Biochemist: The target is a histidine kinase from Sphingomonas: MCHALVIEDDWLIADHIICLIEQAGATSIAQADTQDAAIEQARHRRPDIIVSDVKLLEGTGPAAVQRILSQYGDLPVIFVTGTPEDCIPFAPPMVILNKPVNDAVVVDTFRRLAPR

The starting nanobody is: EVQLLESGGGLVQPGGSLRLSCAASGFTFSNDPMSWVRQAPGKGPEWVSGISRNGRRTYYARSVKGRFTISRDNSKNTLYLQMNSLRAEDTAVYYCARAPPSRPRYGDLFDEKYRGQGTLVTVSS

Here is the predicted structure of the unmutated complex.
Amino acid sequence: MCHALVIEDDWLIADHIICLIEQAGATSIAQADTQDAAIEQARHRRPDIIVSDVKLLEGTGPAAVQRILSQYGDLPVIFVTGTPEDCIPFAPPMVILNKPVNDAVVVDTFRRLAPR
Amino acid sequence: EVQLLESGGGLVQPGGSLRLSCAASGFTFSNDPMSWVRQAPGKGPEWVSGISRNGRRTYYARSVKGRFTISRDNSKNTLYLQMNSLRAEDTAVYYCARAPPSRPRYGDLFDEKYRGQGTLVTVSS
């Protein structure tokens, strides 16, 4: 069982990521399009893995992730970004994937990082 | 050849309802996320709503959430937009748009390559 949190405010990118991580083994998925919504979704149900954009219209993915990790401890994170320099690793397993990403890389990375 | 044919537009009073349809052909409809985009007179295009390829996830602009409902029937290759509680600011040409087959981007929704000819909705007293 693998509950994923997807943090992305572009619905097309979010939907594409959701399709890929379902293929990769996510059994339930919450989506958030703002920093505050991401924190609330994690409070509602703790994710086993996070897939996040860096820049959001309201807030940032890293800020949301930092808050979630501070509350629930370390868990795997995949950042998908066109600006990897804005994403300084600050905790346990984090992978940064540059846009445009390869679908197979997303699937393989998710499989590698997600709890079995 | 990819074709998207919108219909169902017309003149309606504020508070009224309309249902838009979009007939799709020339691609595997069920493989693609779909959306509605609108363009008001003298303004730039605005994304309205999106729907996942299997129809299970729906997405709405804040300006229409709670009033509009997107749906699709993959057996009929048709996309729909139910518009309720219409307001004057909803007046626009509404376009059916497909996402590119891979690596969709927000800007691609406004590309004429990925949308139909549009259907005019006028909300007026």
């Amino acid at each position: 069982m693998c509950h994923a949190l997807v943090i992305e405010d572009d619905w097309l990118i979010a939907d594409h990521i959701i399709c890929l991580i379902e293929q990769a083994g996510a059994t339930s998925i919450a989506q958030a399009d703002t920093q505050d919504a991401a924190i609330e979704q994690a409070r509602h149900r703790r994710p086993d893995i996070i897939v996040s954009d860096v820049k959001l219209l309201e807030g940032t993915g890293p800020a949301a992730v930092q808050r979630i990790l501070s509350q629930y401890g370390d868990l795997p994170v995949i950042f998908v970004t066109g600006t990897p320099e804005d994403c300084i690793p600050f905790a346990p397993p984090m992978v940064i994937l540059n846009k445009p990403v390869n679908d197979a890389v997303v699937v393989d990375t998710f499989r590698r990082l997600a709890p079995r | 050849e990819v074709q998207l044919l919108e219909s169902g537009g017309g003149l309606v009073q504020p508070g009224g309802s309309l249902r838009l349809s979009c007939a799709a052909s020339g691609f595997t409809f069920s493989n693609d996320p779909m959306s509605w985009v609108r363009q008001a007179p003298g303004k730039g295009p605005e994304w309205v709503s999106g729907i996942s390829r299997n129809g299970r996830r729906t997405y709405y602009a804040r300006s229409v959430k709670g009033r509009f409902t997107i749906s699709r029937d993959n057996s009929k290759n048709t996309l729909y937009l139910q518009m309720n509680s219409l307001r004057a600011e909803d007046t626009a040409v509404y376009y059916c748009a497909r996402a590119p087959p891979s690596r969709p981007r927000y800007g691609d929704l406004f590309d004429e390559k990925y949308r139909g000819q549009g259907t005019l909705v006028t909300v007026s007293s």

Structural biologist: All structures and binding effects here are computed, not measured.

Biochemist: Numbering each chain sequentially, what does arginine in place of the binder's Gly50 do? This CDR2 glycine just grazes the target's Trp11.

Structural biologist: Predicted binding is sharply reduced. There is no reliable pose to inspect, but I suspect arginine lacks room beside Trp11. The starting design remains the current lead.

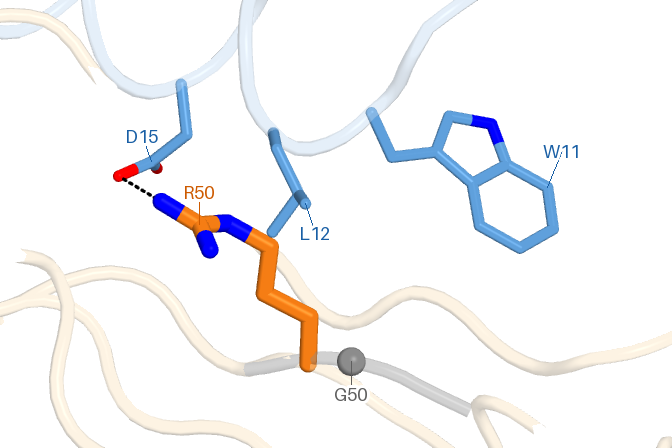
Arginine (orange) in place of Gly50 (gray), with target residues Trp11, Leu12 and Asp15 (blue). Dashes in these pictures mark polar contacts in a single prediction; a bond that most other predictions lack is treated as absent in the text.

Biochemist: And leucine in place of Tyr59, in CDR2? The tyrosine lies against the target's Trp11 and Asp15, hydrogen-bonding to the latter.

Structural biologist: That variant is far less likely to bind, by the model. Its pose is uncertain, though leucine plausibly cannot replace a broad aromatic face against this helix.

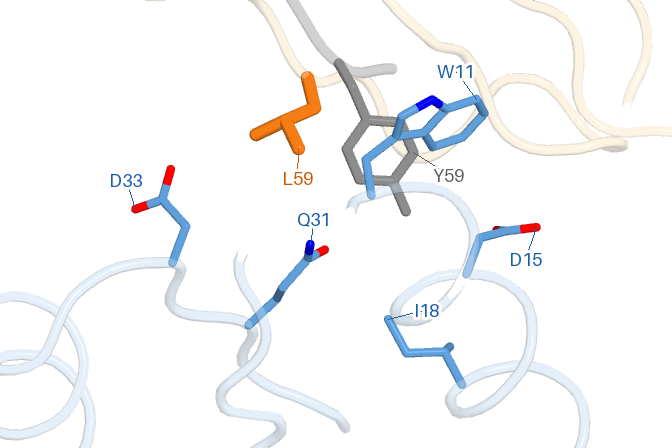
Leucine in place of Tyr59, with target residues Trp11, Asp15, Ile18, Gln31 and Asp33.

Biochemist: Pro104 in CDR3 rests on the target's Leu12 and His16. What about glutamine in its place?

Structural biologist: Predicted binding is improved, making this the current lead. Gln104 only brushes the target's Pro100, while the binder's Arg103 now meets His16. Removing proline's backbone constraint may let the loop settle more comfortably.

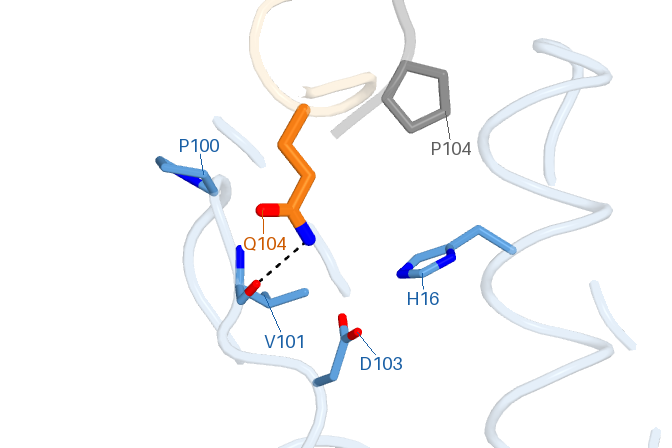
Glutamine in place of Pro104, with the old binder overlaid on the new pose and target residues His16, Pro100, Val101 and Asp103.

Biochemist: What about arginine in place of that Gln104, with its faint contact to the target's Pro100?

Structural biologist: Predicted binding is essentially unchanged, so glutamine stays. Arginine finds no consistent partner on the target, which suggests that losing proline matters more than the choice between these replacements.

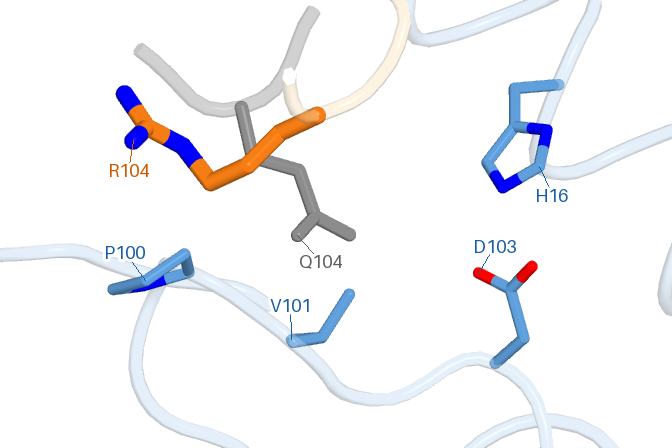
Arginine in place of Gln104, with target residues His16, Pro100, Val101 and Asp103.

Biochemist: The binder's neighboring Arg103 touches the target's Leu12 and His16, and hydrogen-bonds to the Leu12 backbone. What does alanine do in its place?

Structural biologist: It is predicted to stabilize the complex greatly, and it joins Gln104 in the current lead. Ala103 hardly reaches Leu12, so its contacts don't explain the gain. Perhaps accommodating and partly desolvating a long, charged side chain costs more than its interactions repay.

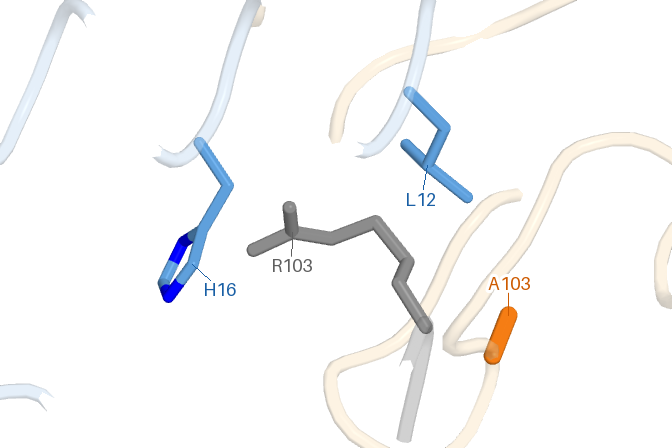
Alanine in place of Arg103, with target residues Leu12 and His16.

Biochemist: Ser35 in CDR1 sits against the target's Trp11. How does tyrosine fare in its place?

Structural biologist: By the model, the variant is much less likely to bind. Tyr35 still touches Trp11, and the binder's Arg56 gains a salt bridge to the target's Glu22. However, the binder's Tyr106 loses its packing and backbone hydrogen bond with the target's Asp10. The added bulk probably displaces CDR3.

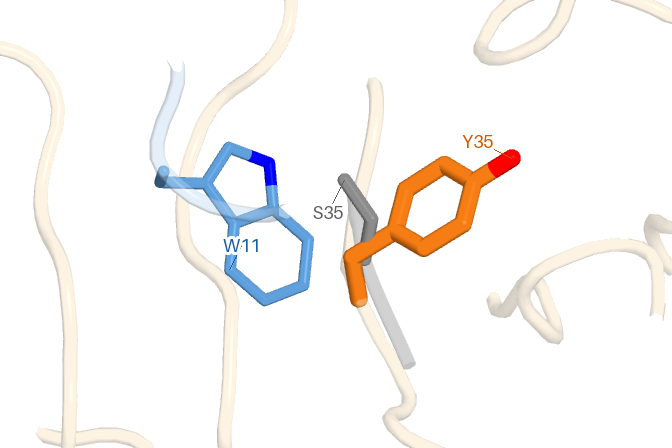
Tyrosine in place of Ser35, with target residue Trp11.

Biochemist: And tryptophan in place of the binder's Tyr59, which contacts the target's Trp11 and Asp15 and hydrogen-bonds to that aspartate?

Structural biologist: Predicted binding is about the same, and the current lead keeps tyrosine. Tryptophan covers both residues and hydrogen-bonds to the target's Gln31 instead, while the binder's Arg57 loses a salt bridge to Asp15. Aromatic packing seems more important than the particular hydrogen-bond partner.

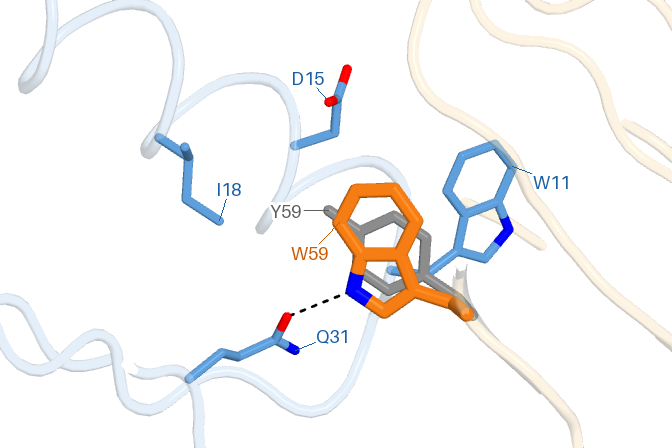
Tryptophan in place of Tyr59, with target residues Trp11, Asp15, Ile18 and Gln31.

Biochemist: What happens with arginine in place of the binder's Ser35, against the target's Trp11?

Structural biologist: The mutation is predicted to destabilize the complex severely. Arg35 maintains contact with Trp11, but the backbone hydrogen bond from the binder's Tyr106 to the target's Asp10 disappears again. Like tyrosine, arginine is probably too large here.

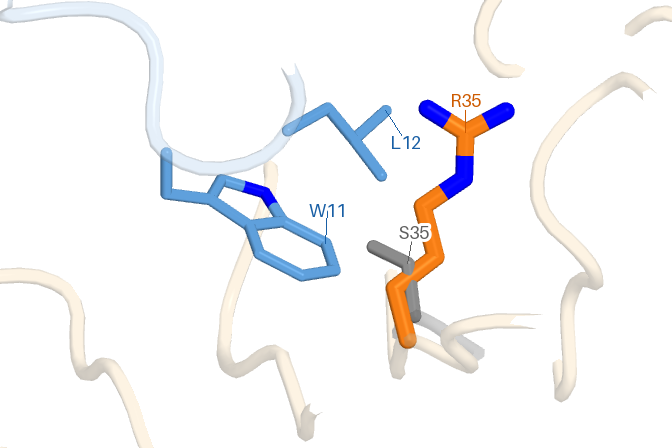
Arginine in place of Ser35, with target residues Trp11 and Leu12.

Biochemist: Pro33 in CDR1 nestles against the target's Trp11 and Leu12. What if phenylalanine takes its place?

Structural biologist: Binding becomes far less likely, by the model. No dependable pose emerges, so I can only infer that proline's compact ring fits where a projecting aromatic group cannot, or that its rigidity shapes CDR1.

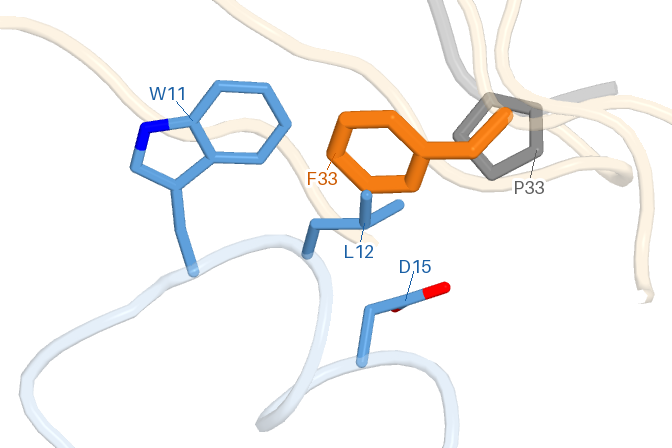
Phenylalanine in place of Pro33, with target residues Trp11, Leu12 and Asp15.

Biochemist: How about glutamate in place of the binder's Ser35, at its contact with the target's Trp11?

Structural biologist: Predicted binding is greatly reduced. Glu35 touches Trp11 and hydrogen-bonds to it, and the binder's Arg105 gains a salt bridge to the target's Asp10. Yet the binder's Tyr106 loses its packing and backbone hydrogen bond there. With either charge disfavored, size looks like the shared problem.

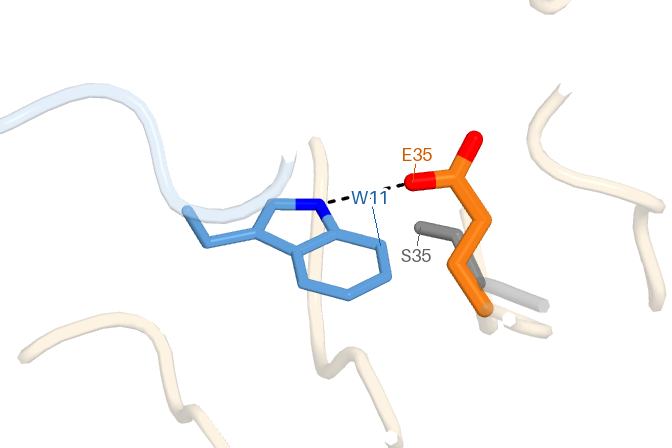
Glutamate in place of Ser35, with target residue Trp11.

Biochemist: And glutamate in place of Tyr106 itself? This CDR3 residue leans on the target's Asp10 and Trp11, with that backbone hydrogen bond to Asp10.

Structural biologist: This variant is more likely to bind, by the model, and becomes the current lead. Glu106 retains the backbone bond and the Trp11 contact, and the binder's Leu109 now reaches Trp11 too. That hydrophobic contact may help, but glutamate's negative charge near Asp10 should be unfavorable, so the contacts explain the gain only partly.

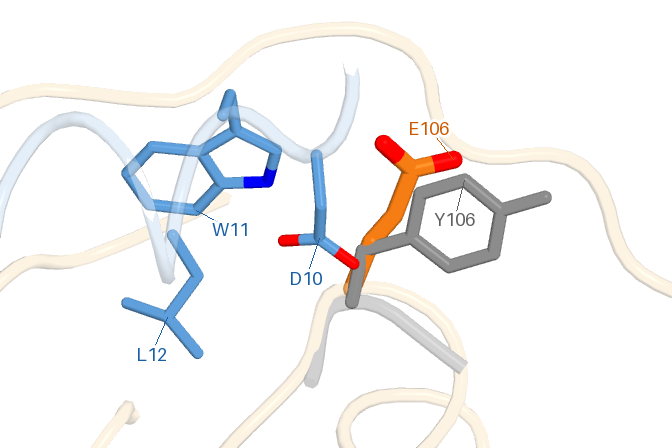
Glutamate in place of Tyr106, with target residues Asp10, Trp11 and Leu12.

Biochemist: In this background, what does leucine do in place of the binder's Tyr59? Tyrosine still touches the target's Trp11 and Asp15, with its hydrogen bond to Asp15.

Structural biologist: It is predicted to destabilize the complex markedly. Leu59 keeps the Trp11 contact but loses Asp15. The binder's Glu106 adds packing with the target's Asp10 and a hydrogen bond to the Trp11 backbone, apparently too little to replace an aromatic side chain spanning Trp11 and Asp15.

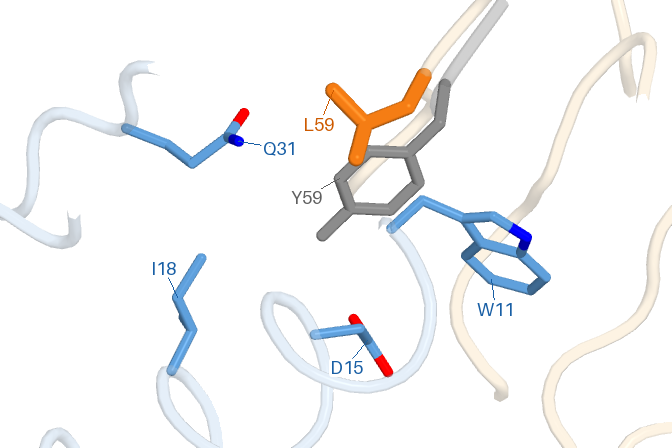
Leucine in place of Tyr59, with target residues Trp11, Asp15, Ile18 and Gln31.

Biochemist: And phenylalanine in place of the current lead's Pro33, which still meets the target's Trp11 and Leu12?

Structural biologist: Predicted binding is again heavily reduced, with no trustworthy pose. The apparent need for a compact residue here holds with either tyrosine or glutamate at binder position 106.

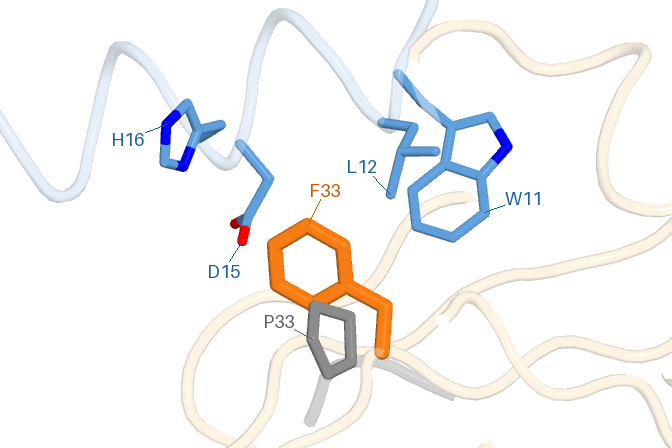
Phenylalanine in place of Pro33, with target residues Trp11, Leu12, Asp15 and His16.

Biochemist: What about phenylalanine in place of the binder's Ser35, which still adjoins the target's Trp11?

Structural biologist: The model makes this variant far less likely to bind. Phe35 touches Trp11. The binder's Tyr59 gains a hydrogen bond to the target's Gln31, and its Gln104 settles against the target's Pro100, but its Arg57 loses a salt bridge to the target's Glu22. Bulk here probably shifts the wider interface.

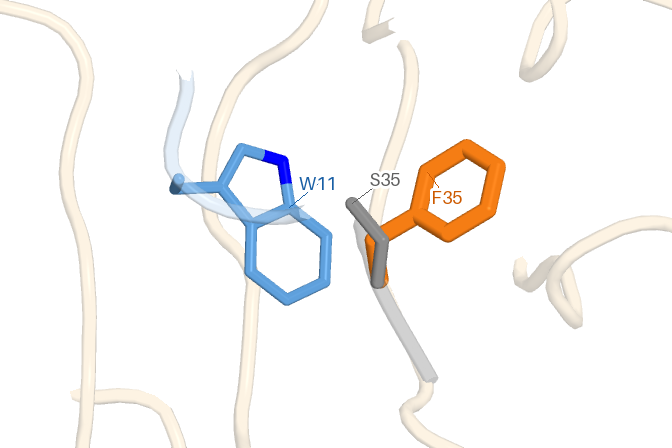
Phenylalanine in place of Ser35, with target residue Trp11.

Biochemist: Ile51 in CDR2 makes only glancing contact with the target's Trp11. What does leucine do in its place?

Structural biologist: It leaves predicted binding effectively unchanged, so isoleucine stays. Leucine's contact with Trp11 is just as marginal, and exchanging similar hydrophobic residues presumably alters little that the target encounters.

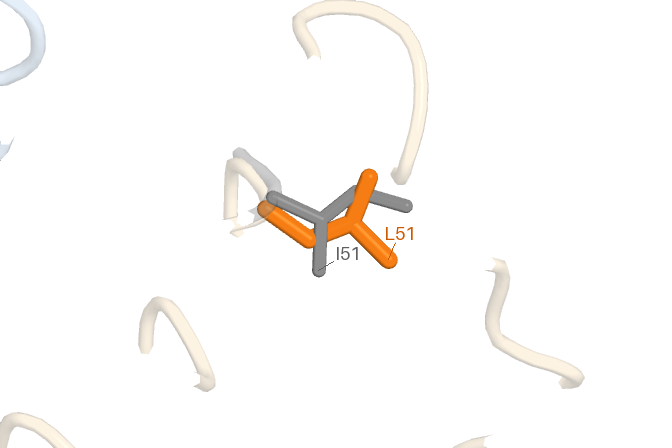
Leucine in place of Ile51, with no target residue near enough to draw.

Biochemist: And leucine in place of Ala103, the CDR3 residue that skims the target's Leu12?

Structural biologist: Predicted binding is reduced. Leu103 reaches the target's His16, Leu20, Val101, Asn102 and Val106. The binder's Ala99 and Pro101 gain contacts with the target's Trp11 and His16, respectively, and its Arg56 forms a salt bridge with the target's Glu22. However, the binder's Glu106 and Leu109 both come away from Trp11. The larger residue seems to draw CDR3 into a less favorable arrangement.

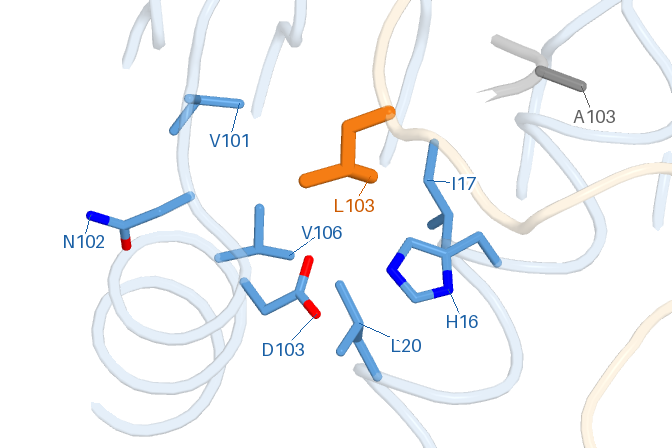
Leucine in place of Ala103, with the old binder overlaid on the new pose and target residues including His16, Leu20, Val101, Asn102 and Val106.

Biochemist: Which variant comes out best overall?

Structural biologist: The one with alanine in place of Arg103, glutamine in place of Pro104 and glutamate in place of Tyr106. Its interface is confidently modelled, and predicted binding is greatly improved over the start. Its sequence is: EVQLLESGGGLVQPGGSLRLSCAASGFTFSNDPMSWVRQAPGKGPEWVSGISRNGRRTYYARSVKGRFTISRDNSKNTLYLQMNSLRAEDTAVYYCARAPPSAQREGDLFDEKYRGQGTLVTVSS

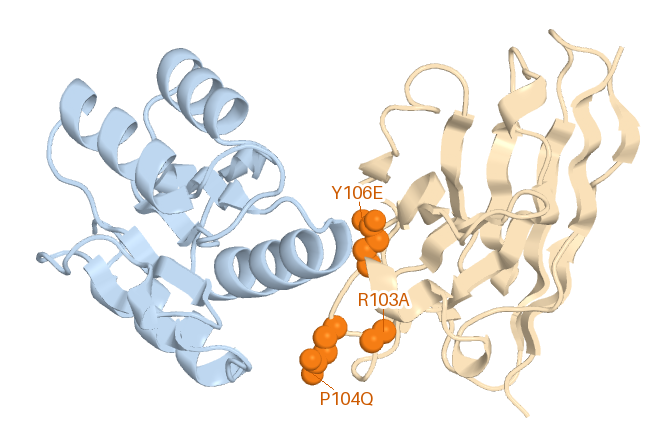
The final complex, with the target pale blue, the binder pale orange and side chains that differ from the start as orange spheres.

Biochemist: So what does this target want from a binder?

Structural biologist: The predictions favor a close fit around the target's helical Trp11 and Leu12. The binder's Pro33 and Leu109 touch both, its Ser35, Trp47, Tyr59 and Glu106 surround Trp11, and its Ala99 meets Leu12. Nearby, the binder's Arg57 forms salt bridges with the target's Asp15 and Glu22, and its Arg62 with the target's Asp33, though no variant mutates either arginine.

On the binder, they favor keeping Pro33, Ser35 and Gly50 compact, with tyrosine or tryptophan at 59. In CDR3, they prefer alanine at 103, glutamine or arginine over proline at 104, and glutamate over tyrosine at 106, with the backbone hydrogen bond to the target's Asp10 intact. They argue against bulk at 33, 35, 50 and 103, and against leucine at 59, even when such mutations bring new contacts elsewhere.